Sequence edits in a nanobody against a bacterial metal-binding protein

Target, a bacterial metal-binding protein: MPDTSSAAGPQMTVYRSTSCGCCTQWGAHIASAGFRIDDHVTEDMNDVKQEHGVSSQQASCHTADVEGFVIEGHVPASAIQRLLRERPNIRGLAVPGMPMSSPGMEVPGVEAEPFEVLAINHDGTTSVFARY

Starting nanobody (both chains are numbered sequentially): EVQLVESGGGLVQAGGSLRLSCAASGSIPIDSIMGWYRQAPGKQRVVVASIDGDDMTGYSNSVKGRFTISRDNAKNTVYLQMNSLKPEDTAVYYCWLKESLNTFYWGQGTQVTVSS

In silico complex, binder last:
């Protein structure tokens, strides 16, 4: 059986502003899971979100793309890995806003609070993809 | 090295309001995340609120709609406006600052007591 060690992980393009501290923290989480981050600092995140089909209700501080799927906000690496494994017919995943205890927002020694990862359907509706 | 000093705690009746402040000293990266957690006697530490350099905020479900976090970067200060306080909000409130996944700073805490 093939060894699943990752010598080169999937590339993810991340769009963010210069001041997005939560993006940097999330990016470190994603990189530690084996993704290769292509970091794109932009002054016009609204255009990025529009081009990727992210509504204001789904929006977070950063928008990413991996293998044609949109990743909006603090989506856990495990959810992204499941997405790439199963490849459902959806636009992508979102964690709206900046939920406490989402990846990059953790505080050591403090009790985690649950949050949901949403699937963004091609028609713009959402459903729950995973719960954390 | 960063030092955090909380202030603004005290005793308040249920339904009342308090505003906590947390002043940070030292060199604070523009992309730092700041926030609050709280701990009641005999209870685990729980998250309260966070704010990043773009003023994106996060709140625990227990405080959404009642608490507002804000940040004044010119003063290196984060604020927590606490409205509609309940006895279950009684706790020591700690300010924190996160520079990376492995670098955190914590203050000494300020007591908030909400009487029924």
């Amino acid at each position: 059986m093939p060894d699943t060690s990752s010598a080169a992980g999937p590339q993810m393009t991340v769009y963010r502003s210069t001041s997005c501290g939560c993006c940097t923290q999330w990016g470190a989480h994603i990189a530690s899971a084996g993704f290769r981050i292509d970091d794109h600092v932009t002054e016009d995140m609204n255009d990025v979100k529009q081009e990727h089909g992210v509504s204001s209700q789904q929006a977070s501080c950063h928008t990413a793309d991996v293998e044609g799927f949109v990743i909006e906000g603090h989506v856990p690496a495990s959810a992204i890995q499941r997405l790439l494994r199963e490849r459902p017919n959806i636009r992508g995943l979102a964690v709206p806003g900046m939920p406490m205890s989402s990846p990059g927002m953790e505080v050591p020694g403090v009790e985690a609070e649950p949050f949901e990862v949403l699937a963004i359907n091609h028609d713009g509706t959402t459903s729950v993809f995973a719960r954390y | 090295e960063v030092q955090l000093v909380e202030s603004g705690g005290g005793l308040v009746q249920a339904g009342g309001s308090l505003r906590l402040s947390c002043a940070a000293s030292g060199s604070i990266p523009i992309d730092s995340i700041m926030g609050w957690y709280r701990q009641a006697p005999g209870k685990q530490r729980v998250v309260v609120a966070s704010i990043d350099g773009d003023d994106m905020t996060g709140y625990s479900n227990s405080v959404k709609g009642r608490f507002t976090i804000s940040r004044d970067n010119a003063k290196n200060t984060v604020y927590l406006q606490m409205n509609s306080l309940k006895p279950e909000d009684t706790a020591v409130y700690y300010c924190w600052l996160k520079e990376s996944l492995n670098t955190f700073y914590w203050g000494q805490g300020t007591q908030v007591t909400v009487s029924s």

All structures and binding outcomes here are computed predictions, with no experiment behind them.

The binder's D31, in CDR1, rests against target G21, while its G58, in CDR2, only grazes target M98 and M100. What is the expected affinity change for the D31->V, G58->Y variant?

Result: A predicted decrease. V31 touches target S19, C20 and G21, and Y58 meets target M98, P99 and M100 and hydrogen-bonds to E113. However, the binder's V47, S50 and M56 each lose a contact, so the tyrosine may be displacing its neighbors. The starting design remains the parent sequence.

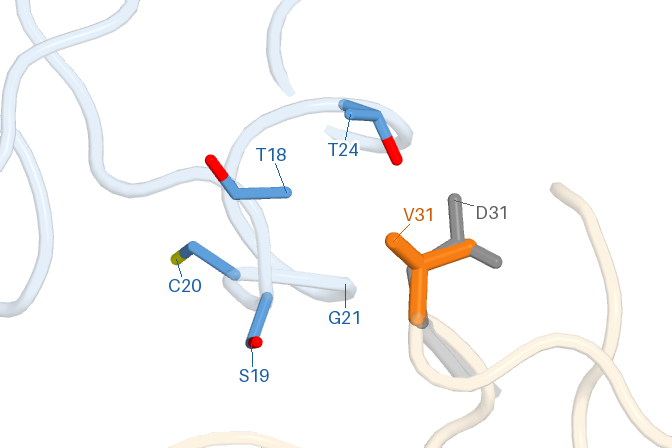
D31->V beside target S19, C20 and G21, with the old side chain gray, the new one orange and target residues blue. Only one of the repeated predictions is pictured each time, with dashes for its possible hydrogen bonds; the text goes by what most predictions agree on, which may be fewer bonds.

The binder's D52, in CDR2, touches target M98. Its K98, in CDR3, lies against target Q25 and hydrogen-bonds to the backbone of target G104 and E106. Identify the impact of D52->N and K98->L on binding strength.

Result: Predicted binding strength increases, and this variant becomes the parent sequence. N52 adds target C22, and the binder's G53 gains a backbone hydrogen bond with target S19. L98 keeps only the Q25 contact. A neutral amide may settle more easily beside cysteine and methionine, though the credit belongs to the pair of edits.

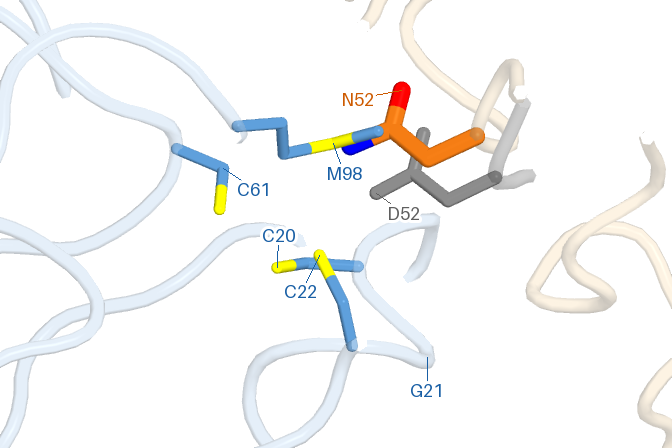
D52->N near target C22, C61 and M98.

The binder's N52 now touches target C22 and M98, and its L98 touches target Q25. Would the N52->D, L98->R variant outcompete the parent sequence for the target?

Result: Plausibly not; they look evenly matched in the prediction, and the parent sequence stays. D52 gives up target C22, while R98 keeps Q25 and hydrogen-bonds to the backbone of target G21 and G104. The arginine's bonds may offset what is lost at position 52.

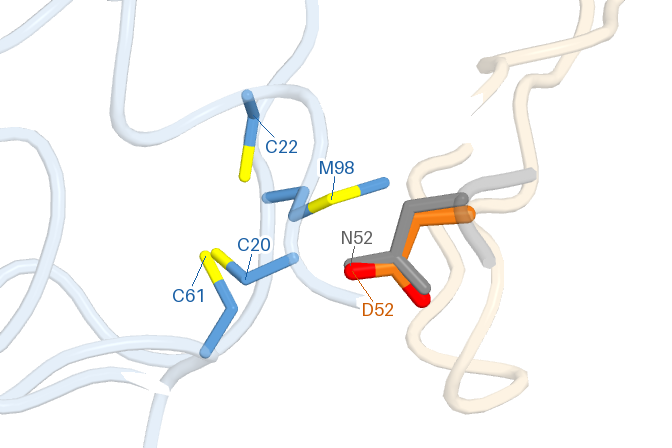
N52->D near target C22 and M98.

The binder's D31 contacts target S19 and G21, with a backbone hydrogen bond to the latter. Its F104, in CDR3, lies against target V107 and P108. How does binding shift, if at all, with D31->Y and F104->V?

Result: It is predicted to shift sharply downward, so neither edit is kept. Y31 preserves the aspartate's contacts, but V104 has no lasting hold on the target, and the binder's W106 loses target P108. Valine is probably too short to cover this nonpolar loop.

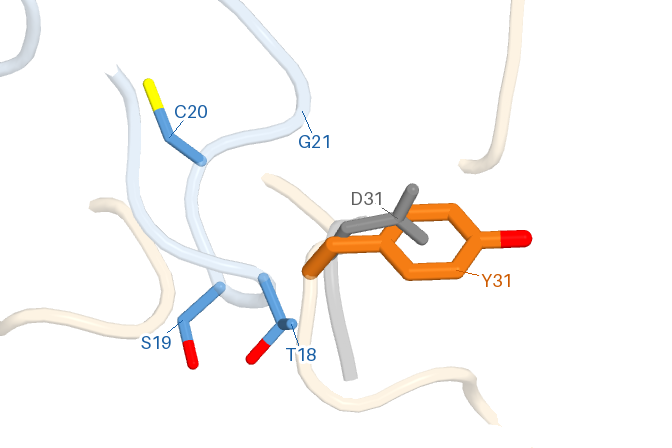
D31->Y beside target S19 and G21.

The binder's M56, in CDR2, lies against target S60, C61, G97 and M98, and its G58 skims target M98 and M100. What affinity change is expected for M56->F with G58->S?

Result: A predicted decrease, leaving the parent sequence in place. F56 loses target G97, while S58 touches target M98 and hydrogen-bonds to the backbone of M98 and M100. A rigid ring may follow this surface less well than flexible methionine, or the serine's bonds may not repay the cost of burying polar groups.

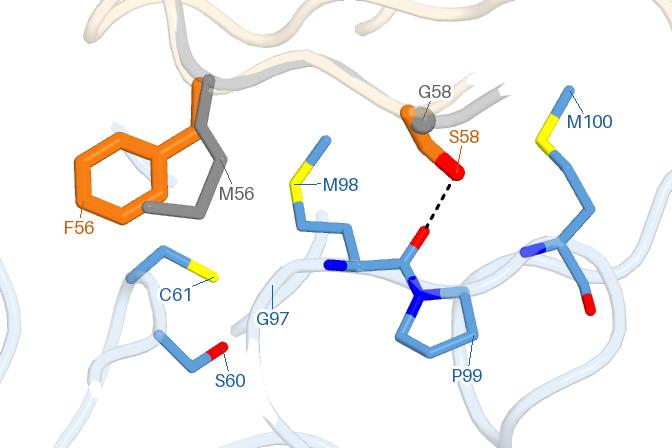
M56->F and G58->S near target S60, C61, G97, M98 and M100.

The binder's P29, in CDR1, makes no consistent target contact, and its S100, in CDR3, hydrogen-bonds through its backbone to target Q25. Identify the impact of P29->A and S100->G on binding strength.

Result: Computed binding strength increases, and both edits enter the parent sequence. A29 still makes no regular contact and G100 keeps the same bond, so the contacts do not explain the gain. Greater backbone freedom may let one or both loops settle more comfortably.

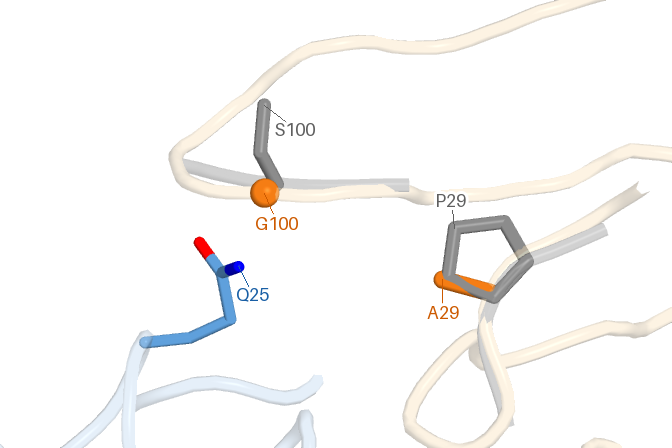
S100->G and P29->A, shown with target Q25.

The binder's I30, in CDR1, brushes target T18 and S19, and its S50, in CDR2, touches target M100. Would the I30->Q, S50->F variant outcompete the parent sequence?

Result: No, it is predicted to lose by a wide margin and is dropped. Q30 hydrogen-bonds to target T18, and F50 reaches target M98, M100 and M105. In the binder's framework, V47 trades target E113 for V107, and Y37 loses target V110. The ring suits methionines chemically, but its bulk may push the framework out of position.

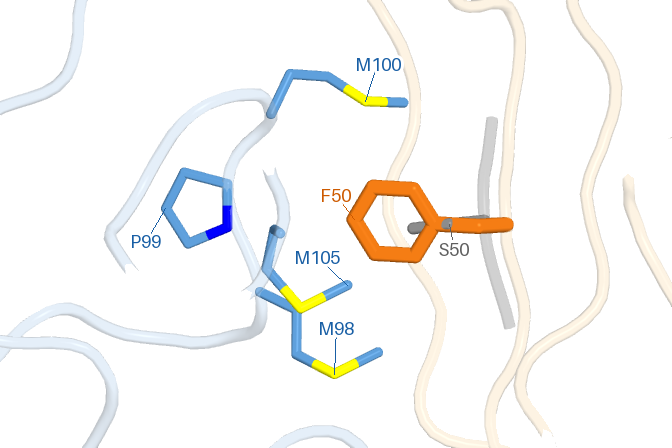
S50->F among target M98, M100 and M105.

The binder's N52 sits against target C22 and M98, and its L98 against target Q25. How does binding shift with N52->R and L98->I?

Result: The prediction shifts far downward, and the parent sequence is retained. The model cannot place this variant reliably, so there are no new contacts to interpret. A long, charged arginine may not fit between the cysteine and methionine, but the isoleucine could also be responsible.

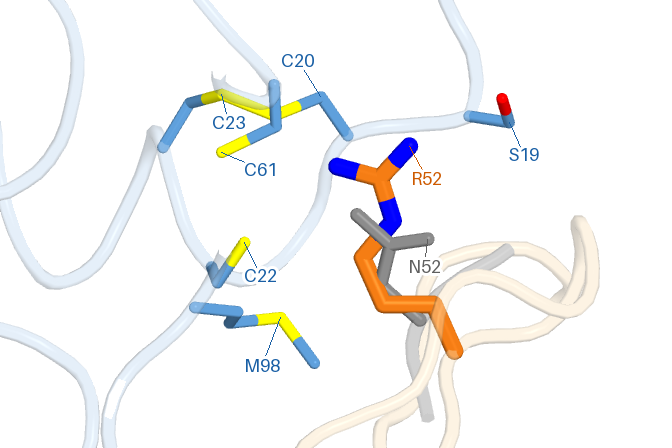
N52->R near target C22, C61 and M98.

The binder's G58 lightly touches target M98 and M100, while its L101, in CDR3, lies along Q25 and A28 of a target helix. What is the expected affinity change for G58->S with L101->P?

Result: A large predicted decrease, so both edits are discarded. S58 touches target M98 and bonds to its backbone, but P101 only grazes target Q25, and the binder's N102 loses its backbone hydrogen bond to Q25. Proline offers less reach than leucine and may also bend the loop away from the helix.

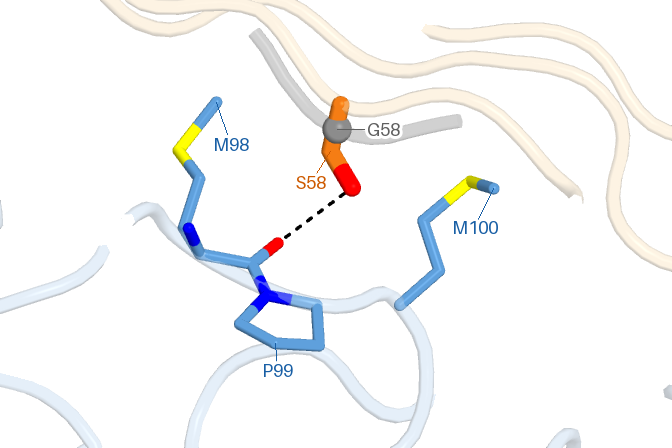
G58->S beside target M98, P99 and M100.

In the parent sequence, N52 meets target C22 and M98, and L98 meets target Q25. Identify the impact of N52->S and L98->I on binding strength.

Result: Modelled binding strength decreases greatly, and the parent sequence stands. S52 loses target C22, and the binder's nearby D54 loses both its hydrogen bond to target S17 and its contact with S19. I98 still touches Q25. Serine may be too small to support this part of CDR2, although isoleucine, present in both this and the N52->R variant, remains a suspect.

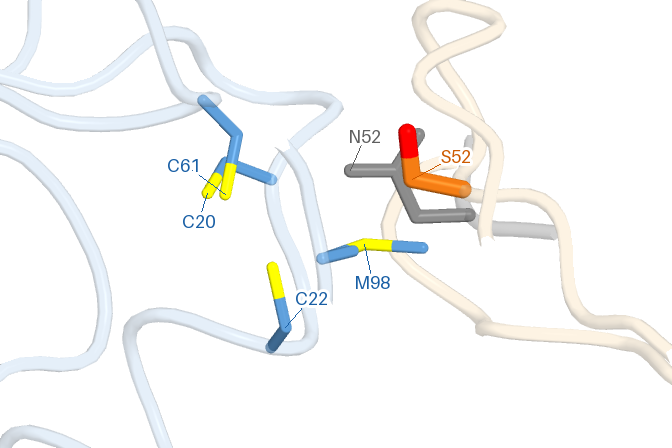
N52->S near target C22 and M98.

The binder's G53, in CDR2, has only slight contact with target S19, and its L101 covers target Q25 and A28. Would the G53->D, L101->E variant outcompete the parent sequence?

Result: No, the prediction has it losing, so it is set aside. D53 hydrogen-bonds to target S19 and the G21 backbone, but the binder's D54 loses target S17 and S19, and its D31 loses the backbone bond to G21. E101 merely brushes target A28. The new bonds seem to displace existing ones, while glutamate probably covers the helix less well than leucine.

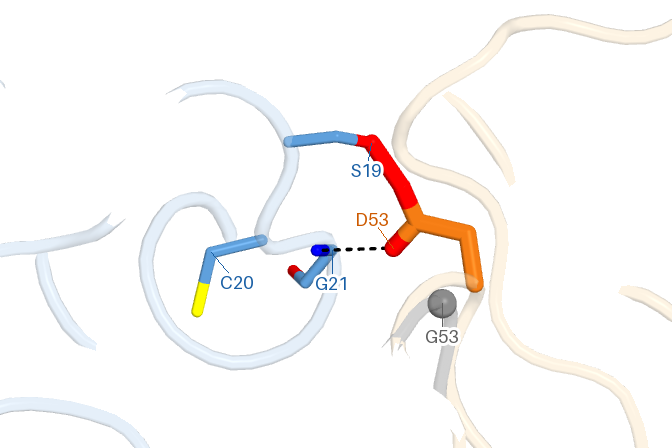
G53->D beside target S19, C20 and G21.

The binder's G53 skims target S19, and its L98 rests on target Q25. How does binding shift, if at all, with G53->A and L98->M?

Result: It is predicted to shift downward, and the parent sequence is unchanged. Both new residues keep the old contacts, and the binder's D54 swaps close packing against target S19 for a hydrogen bond to it. These small differences do not explain the loss, though the turn at position 53 may prefer glycine.

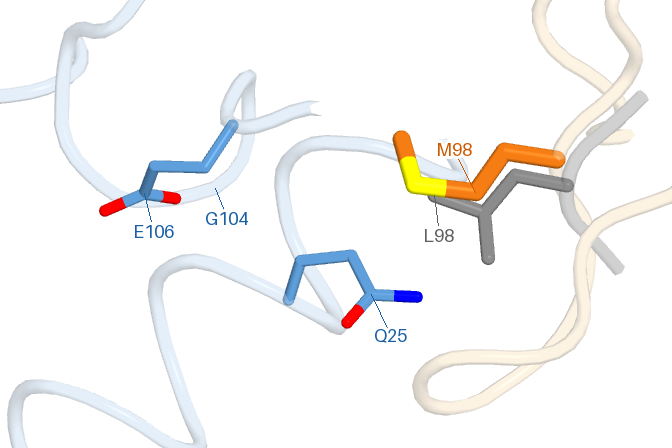
L98->M near target Q25, G104 and E106.

The binder's L101 contacts target Q25 and A28, and its F104 contacts target V107 and P108. What affinity change is expected for L101->R with F104->H?

Result: A large predicted decrease, so neither edit carries forward. R101 has only a backbone hydrogen bond to target Q25, and H104 keeps V107 but loses P108. The binder's R45 and V47 also lose target V110. Making both side chains polar probably weakens the nonpolar packing on two separate patches.

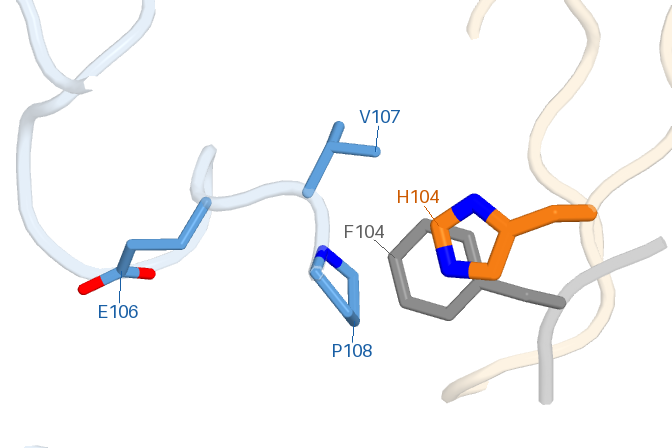
F104->H beside target V107 and P108.

The binder's S50 touches target M100, and the backbone of its G100 hydrogen-bonds to target Q25. Identify the impact of S50->K and G100->S on binding strength.

Result: Predicted binding strength falls steeply, and the variant is dropped. No dependable arrangement of the complex emerges. Serine at binder position 100 allowed a defined complex in earlier designs, so the likelier cause is a long, charged lysine facing the target's methionines.

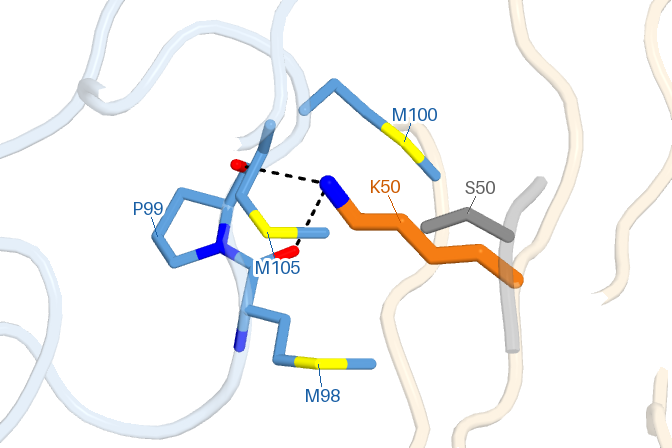
S50->K near target M98, M100 and M105.

The binder's N52 contacts target C22 and M98, and its L98 contacts target Q25. Would the N52->D, L98->Q variant outcompete the parent sequence?

Result: No, it is expected to lose heavily, and the parent sequence holds. D52 loses target C22, Q98 only grazes Q25, and the binder's N102 loses its bond to Q25. Aspartate was tolerated alongside R98 in an earlier background, so glutamine may fail by offering neither leucine's packing nor arginine's bonds to the target backbone.

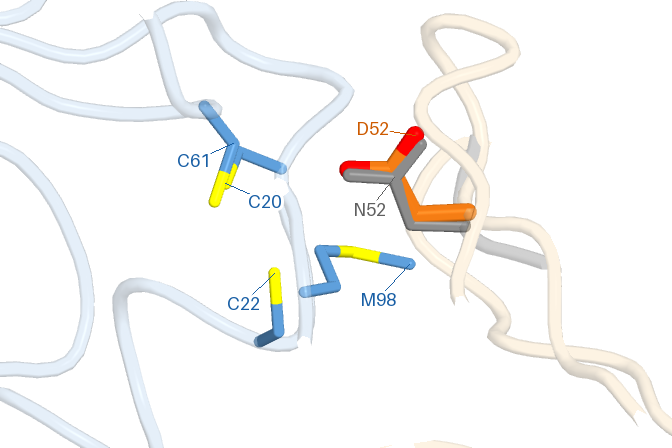
N52->D near target C22, C61 and M98.

The binder's S50 lies against target M100, and its I51 has only a glancing contact with target M98. How does binding shift with S50->R and I51->R?

Result: It shifts far downward in the prediction, and neither edit is kept. R50 touches target M100 and M105 and bonds to their backbones, while R51 finds no stable partner. As with F50, the binder's Y37 loses target V110 and its V47 loses E113, again suggesting crowding. Position 51 usually faces a nanobody's core, so arginine there may also strain the fold.

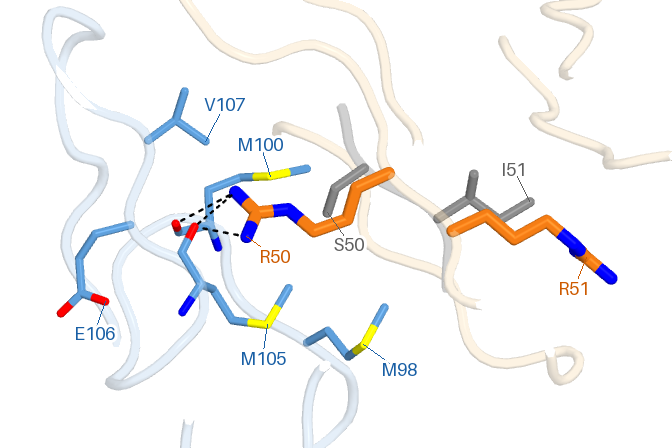
S50->R and I51->R near target M98, M100, M105 and V107.

The best design overall carries P29->A, D52->N, K98->L and S100->G. It is predicted to bind far better than the start, with moderate confidence in the modelled interface.

Final nanobody: EVQLVESGGGLVQAGGSLRLSCAASGSIAIDSIMGWYRQAPGKQRVVVASINGDDMTGYSNSVKGRFTISRDNAKNTVYLQMNSLKPEDTAVYYCWLLEGLNTFYWGQGTQVTVSS

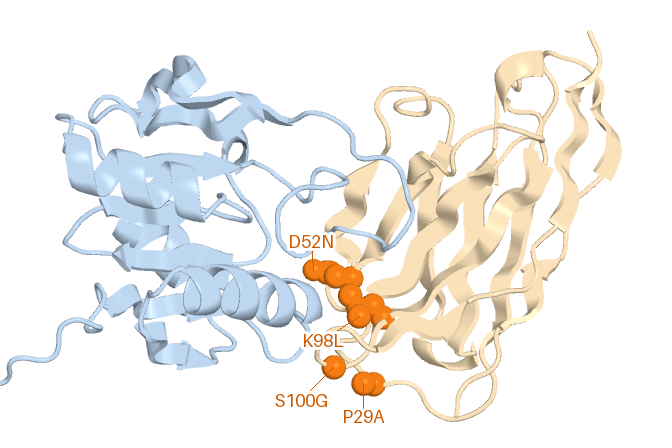
The whole final complex, with the target pale blue, the binder pale orange and side chains that differ from the start as orange spheres.

Because the edits came in pairs, preferences at single positions are inferences. The predictions favor nonpolar cover on two target patches: binder L101 on the helix at Q25 and A28, and binder F104, with W96 and W106, on the V107 and P108 loop. Target Q25 also meets binder L98 and bonds to the backbone of binder G100 and N102. Leucine suits binder position 98, and arginine is a plausible alternative.

Around the target's cysteines and methionines, the predictions favor compact or flexible binder residues: S50 against target M100, N52 against C22 and M98, M56 against S60, C61, G97 and M98, and glycines at 53 and 58. Binder D31, I33 and D54 hold the target stretch from S17 to C22, while the framework's Y37, R45, V47, S60 and N61 hold the stretch from V110 to E113.

The predictions disfavor bulky or positively charged side chains at binder position 50, proline or charge at 101, and smaller or more polar residues at 104. They also argue against adding contacts at the expense of those that neighboring residues already make.